Side-chain changes in a nanobody against SkfE

The target was SkfE from Corynebacterium, the SkfA peptide export ATP-binding protein. The site was a patch of helices and loops that mixed charged side chains, mostly acidic, with aromatic ones.

Target sequence: MRPKFKENVTLNVNCTYGHGEPLGSLRYQFHPGTMYALTGPNGSGKSTLLATIAGELAPLDGEVLYDATPTSTGTTGVSLIAESVFFPDLTVGEHLDLLKLRRENIVEPWALSNILNAPLWALSSGQRQRAYLGMQLGAHAEVLLIDEPERHLDSDWTDFLIEHLRYLGEQGVCVLVATHSPRVMEGCDEVLRLGEE

Starting binder, a 123-residue nanobody: EVQLVESGGGVVQPGGSLRLSCAASGFIFTRYLLYWYRQAAGIERELIASISPINRTEYVDSVKGRFTISRDNSENTMYLQMNSLRAEDTGLYYCTAVGVFPNPGDGEPPEYWGQGTLVTVSS

The two are predicted to dock like this:
Amino acid sequence: MRPKFKENVTLNVNCTYGHGEPLGSLRYQFHPGTMYALTGPNGSGKSTLLATIAGELAPLDGEVLYDATPTSTGTTGVSLIAESVFFPDLTVGEHLDLLKLRRENIVEPWALSNILNAPLWALSSGQRQRAYLGMQLGAHAEVLLIDEPERHLDSDWTDFLIEHLRYLGEQGVCVLVATHSPRVMEGCDEVLRLGEE
Amino acid sequence: EVQLVESGGGVVQPGGSLRLSCAASGFIFTRYLLYWYRQAAGIERELIASISPINRTEYVDSVKGRFTISRDNSENTMYLQMNSLRAEDTGLYYCTAVGVFPNPGDGEPPEYWGQGTLVTVSS
């Protein structure tokens, strides 16, 4: 039986975001099962907005609510996937074990079998990105926030990434992806352009 | 209903060629890893080739350079081109599809098998 996500629960963003100084403002309602691209020029605050939505950074003004609960409480179903802390000296396999992830769901689809025993520092940037995505996209989330997941991927791996995000949307996950990639934007249901007007 | 239907098997002389097909239906083809297995009499099934949704391929050493796996995602069909066939290639050839995403209930990727197509290499 598929896991069920809360129907009609929305992520409501009405905030000004920045680091002391405003980088931007957003008033938008994000819906379950929908994939949104967040795009805009460098300096438009895409990463800052994602951190603010995740509750890792306080908004300068306004609020971010999930299921009527501020995301800052740390108890919401909102998860940020970024280049987060991985342990460079641990192998890909050791990370899978630490995260209690099923290897069969991740290793073959992301082509990790030949690097399972390699520490992260020994990987190419593309190999590291594949391992990173395989581990993070398998985590449970009701709202998934992703910052430039296509970085270091060729077009074939980018298409596979998009297919994975579409699958998560079909399972009811609300996906927000910060991206510069036209290919990723074309794969999304809606595109939000930050820093325009 | 999921179906995997192999075809193209037959009798061929050593050194000859055959092309196997596996027609798939009932699932989103681009979300599956695809495999060819073979089983000779009295032996366990062995994996011989694989192909990912993005056309990445792998082969066991015994067929490398002689066999080519491919897939046509628009026709929902996988192929195995077998060249330079040898007597030891005789066996029942199966196609397999394994989902890249787990089933929601038990967390296991769905896995489907065809019925097999017989390849006989004999003089």

Every structure and every change in binding described here was computed, not measured. Numbering runs sequentially along each chain and follows no antibody scheme.

In the starting model, the binder's CDR1 loop set R31 against target E163, Y167 and E170, and L33 against target E108 and P109. CDR2 reached target D156 and W157 through I54, while CDR3 spanned from target F160, H164 and Y167 to target R102, E104 and N105. Each round mutated the working design, meaning the best so far, and was compared with it.

Round 1 made the mutant F101I, and predicted binding was greatly diminished. In CDR3, the phenylalanine had rested against target H164 and Y167; with isoleucine, the binder could not be placed reliably. A flat ring probably suited those two rings better than a smaller, branched side chain.

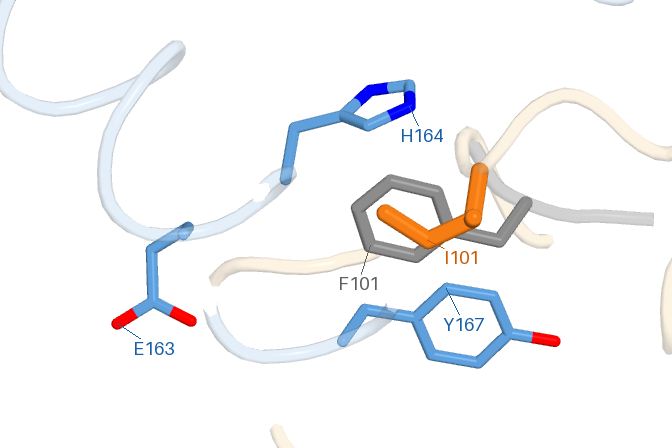
F101I with target E163, H164 and Y167, showing the old side chain in gray, the new one in orange and target residues in blue. Dashes in these pictures mark polar contacts in a single prediction; the description keeps to bonds found in a majority of the models.

Round 2 tested D106T, and computed affinity stayed about flat. Neither side chain at this CDR3 position kept a consistent contact with the target, which may explain the indifference. The working design retained D106.

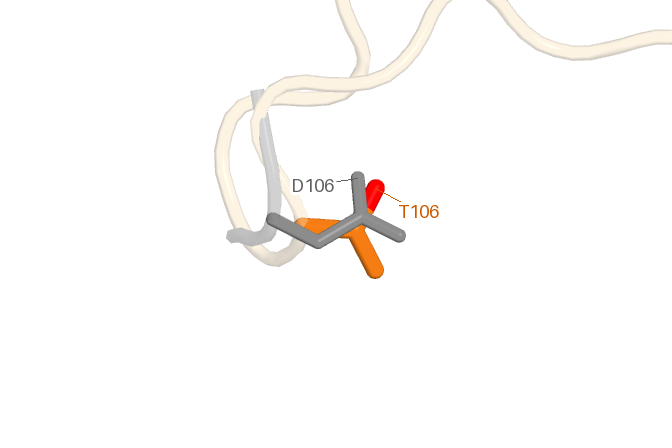
D106T, with no target residue near enough to be drawn.

Round 3, R31Y, was a large predicted regression from the working design. Arginine had formed salt bridges to target E163 and E170 while lying against Y167. The tyrosine variant had no dependable docked arrangement, plausibly because a neutral ring could not replace those charge pairs.

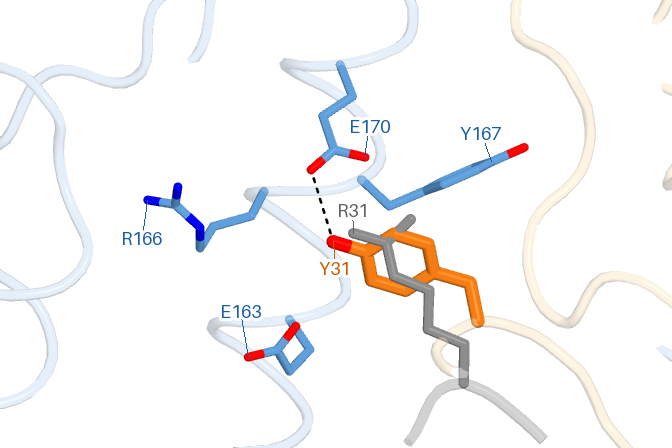
R31Y with target E163, R166, Y167 and E170.

After V100M and P104Y in round 4, predicted affinity was lower. Both lay in CDR3. Methionine met target P109 and F160 as valine had, while tyrosine exchanged proline's contact with target R2 for H140, L168 and Q171. Binder Y35 also gained a hydrogen bond to target E108. The added bulk may have fitted poorly, but neither mutation could be blamed alone, and both were dropped.

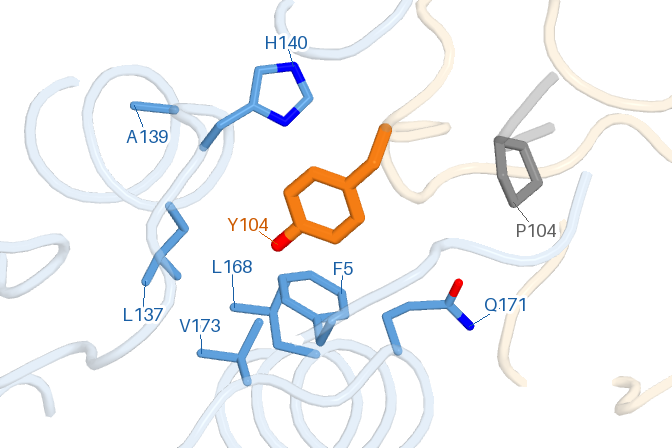
P104Y with target residues including H140, L168 and Q171, the old binder laid onto the new pose.

Round 5 compared R31K with the working design, and the better predicted binder was the working design, by far. The lysine variant kept the positive charge yet gave no trustworthy complex. Bridging target E163 and E170 apparently needed more than charge, perhaps the reach and broad hydrogen-bonding head of arginine.

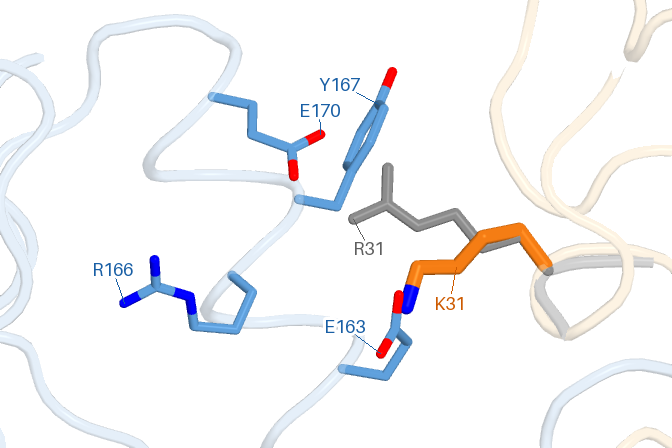
R31K laid onto the earlier design's pose, with target E163, R166, Y167 and E170.

In round 6, modelled binding under T30R was improved. The CDR1 threonine had only grazed target E163, whereas arginine lay against it and formed a salt bridge. A longer, positive side chain seemed to suit this acidic edge of the site, and T30R entered the working design.

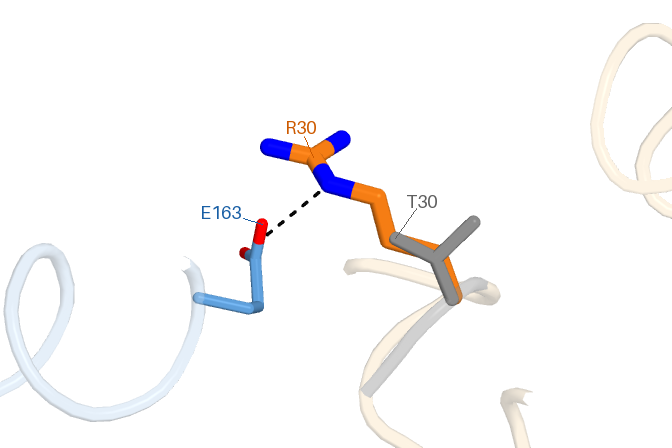
T30R with target E163.

Round 7 made the double mutant R31Y and V100A, and predicted binding was diminished. Tyrosine contacted target Y167 and hydrogen-bonded to E170, but the salt bridges from binder position 31 were gone. Alanine scarcely reached target P109 and F160, which valine had covered. Either loss could have mattered, and neither mutation was kept. Unlike in round 3, the tyrosine variant could be placed, though both R30 and A100 distinguished the two cases.

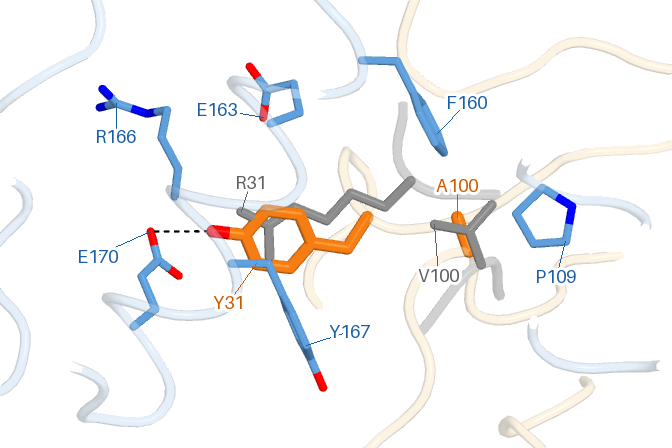
R31Y and V100A with target P109, F160, E163, Y167 and E170.

Round 8 tested R31W, and computed affinity went sharply down. No reliable complex emerged, even with binder R30 available to pair with target E163. Like tyrosine and lysine, tryptophan presumably could not reproduce arginine's hold on both target E163 and E170, so R31 stayed.

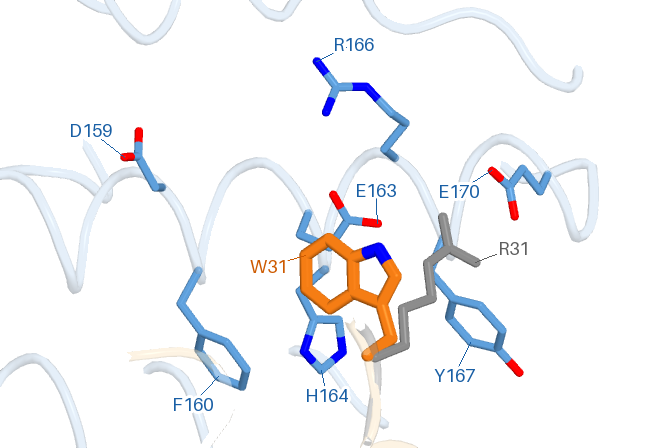
R31W laid onto the earlier design's pose, with target residues including E163, Y167 and E170.

Round 9, R30K, brought essentially no predicted change from the working design. Lysine kept both the packing and the salt bridge with target E163. Either positive side chain thus seemed sufficient at binder position 30, in contrast to its neighbor at 31. R30 was retained.

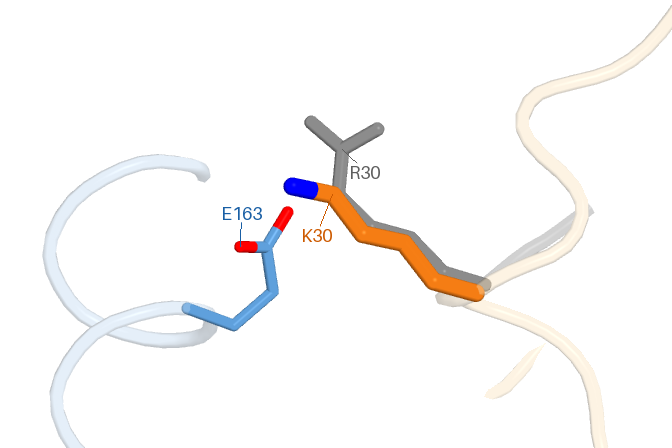
R30K with target E163.

After P109R in round 10, predicted affinity was higher. This CDR3 proline had leaned on target E104 and N105. Arginine hydrogen-bonded to the backbone of target E104, lay against target N105 and P109, and formed a salt bridge with target E108. Other gains included a hydrogen bond from binder Y35 to target E108. Pairing with another acidic residue probably helped, and P109R was carried forward.

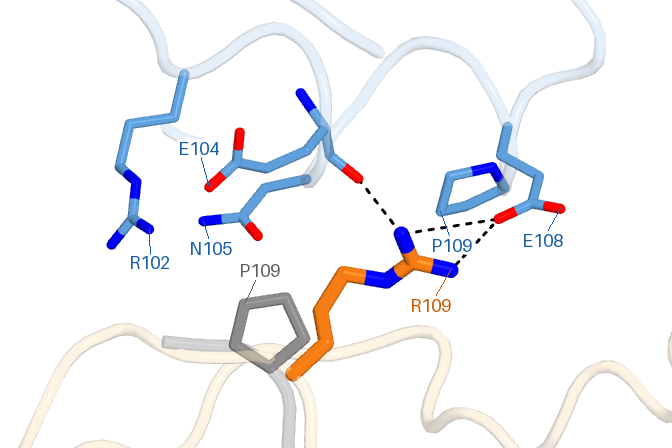
Binder P109R with target R102, E104, N105, E108 and P109.

Round 11 compared a variant carrying L33T and R56I with the working design, and the better predicted binder was the variant. In CDR1, threonine kept leucine's contact with target E108 and added a hydrogen bond, while binder Y35 lost its own bond to that glutamate. In CDR2, isoleucine lay against target W157 as arginine had. A hydroxyl beside a carboxylate and a hydrocarbon beside tryptophan both made chemical sense, but their contributions could not be separated. Both mutations were kept.

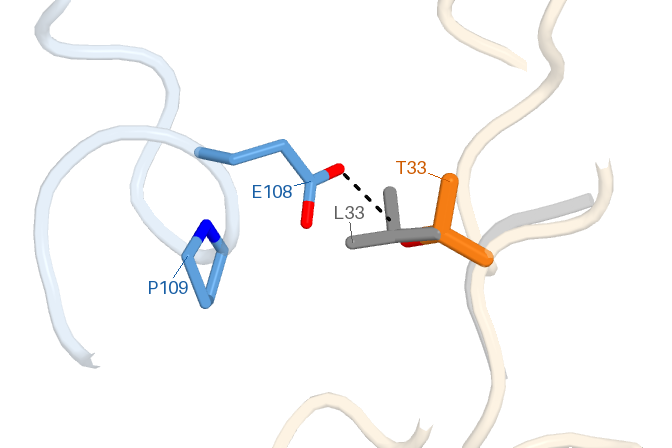
L33T with target E108 and P109.

In round 12, modelled binding under S52R and G107K was impaired. The CDR2 serine had hardly reached target E108; arginine made a salt bridge to it, hydrogen-bonded to the target backbone at E108 and P109, and touched A111. In CDR3, lysine preserved glycine's backbone bonds to target R102 and N105. However, binder T33 lost its hydrogen bond to target E108, and binder D106 its backbone bond to target R102. The new contacts may have displaced better ones, or lysine may have repelled target R102. Neither mutation was kept.

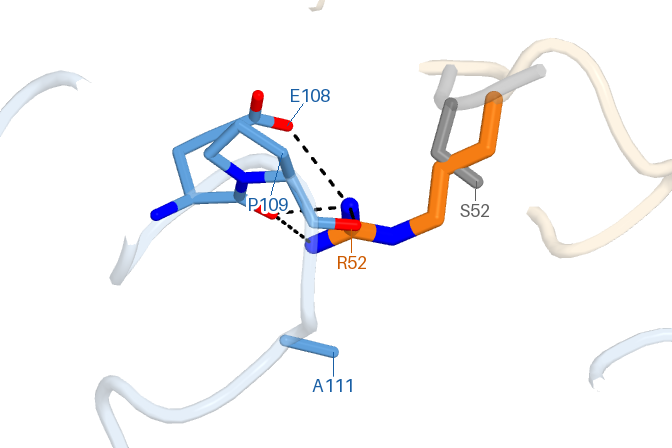
S52R with target E108, P109 and A111.

Round 13 made the mutant F101N, and predicted binding was greatly diminished. Phenylalanine had by then been sitting against target E163, H164 and Y167, and asparagine left the binder without a credible placement. Polar and aliphatic replacements had now fared alike, suggesting that the large aromatic ring mattered. F101 stayed.

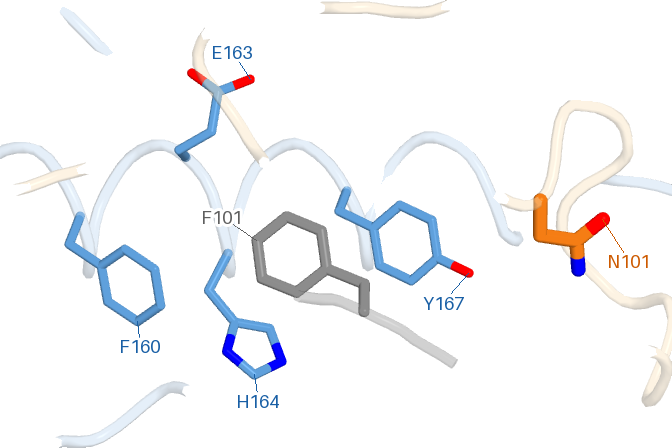
F101N laid onto the earlier design's pose, with target F160, E163, H164 and Y167.

Round 14 tested R109K, and computed affinity went far down. Lysine kept the hydrogen bond to the backbone of target E104 but lost the salt bridge to target E108 and the packing against target N105 and P109. Binder T33 also let go of target E108, and binder R30 lost its salt bridge. Arginine's larger head group probably held several partners at once, and it was retained.

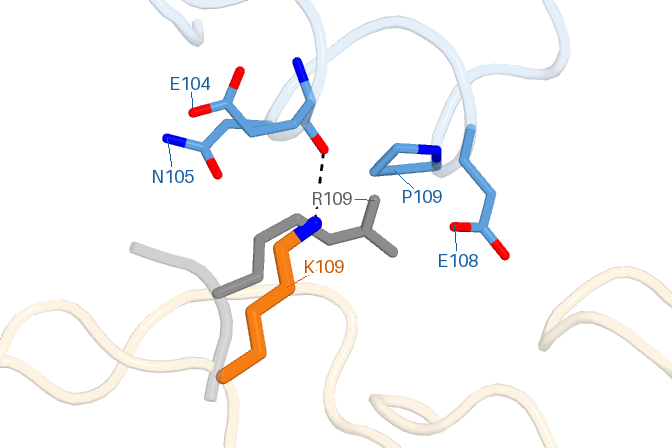
R109K with target E104, N105, E108 and P109.

Round 15, I54A, was a predicted regression from the working design. The CDR2 isoleucine had covered target D156 and W157, while alanine reached only W157. Binder N55 gained a hydrogen bond to target D156, but binder D106 and G107 lost their backbone bonds to target R102. The larger side chain likely helped seat the binder, and I54 was kept.

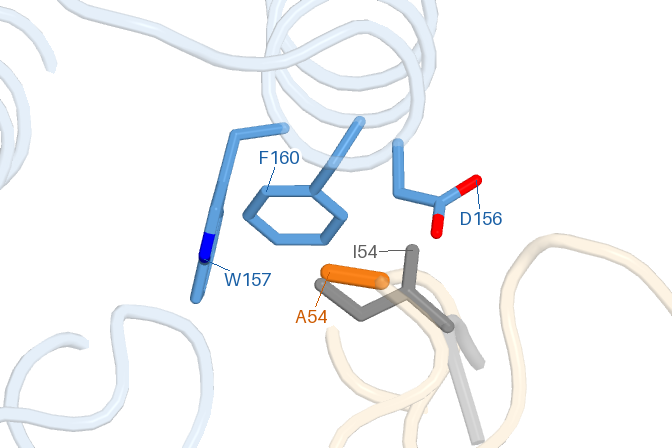
I54A with target D156, W157 and F160.

The best design overall was the one from round 11, carrying T30R, L33T, R56I and P109R. It was predicted to bind far better than the start, with a confidently modelled interface.

Final sequence: EVQLVESGGGVVQPGGSLRLSCAASGFIFRRYTLYWYRQAAGIERELIASISPINITEYVDSVKGRFTISRDNSENTMYLQMNSLRAEDTGLYYCTAVGVFPNPGDGERPEYWGQGTLVTVSS

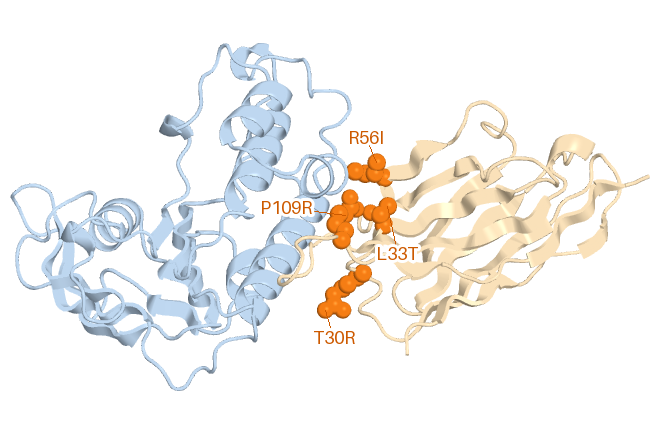
The whole final complex, with the target in pale blue, the binder in pale orange and side chains that differ from the start as orange spheres.

Against this target, the predictions favored well-placed positive side chains facing the glutamates: arginine at binder position 31 for target E163 and E170, arginine or lysine at 30 for target E163, and arginine at 109 for target E108. On the aromatic surface, they favored binder F101 against target H164 and Y167, and binder I54 against target D156 and W157. Binder T33 and I56 were favored as a pair, while binder V100, against target P109 and F160, was never varied alone. CDR3 completed the interface with backbone hydrogen bonds to target R102 and N105, and a salt bridge from binder E108 to target R102.

The predictions argued against lysine at binder position 31 or 109, aromatic residues at 31, removing the ring at 101 and shrinking the side chain at 54. They also disfavored the paired enlargements at 100 and 104 and at 52 and 107, despite the new contacts those made.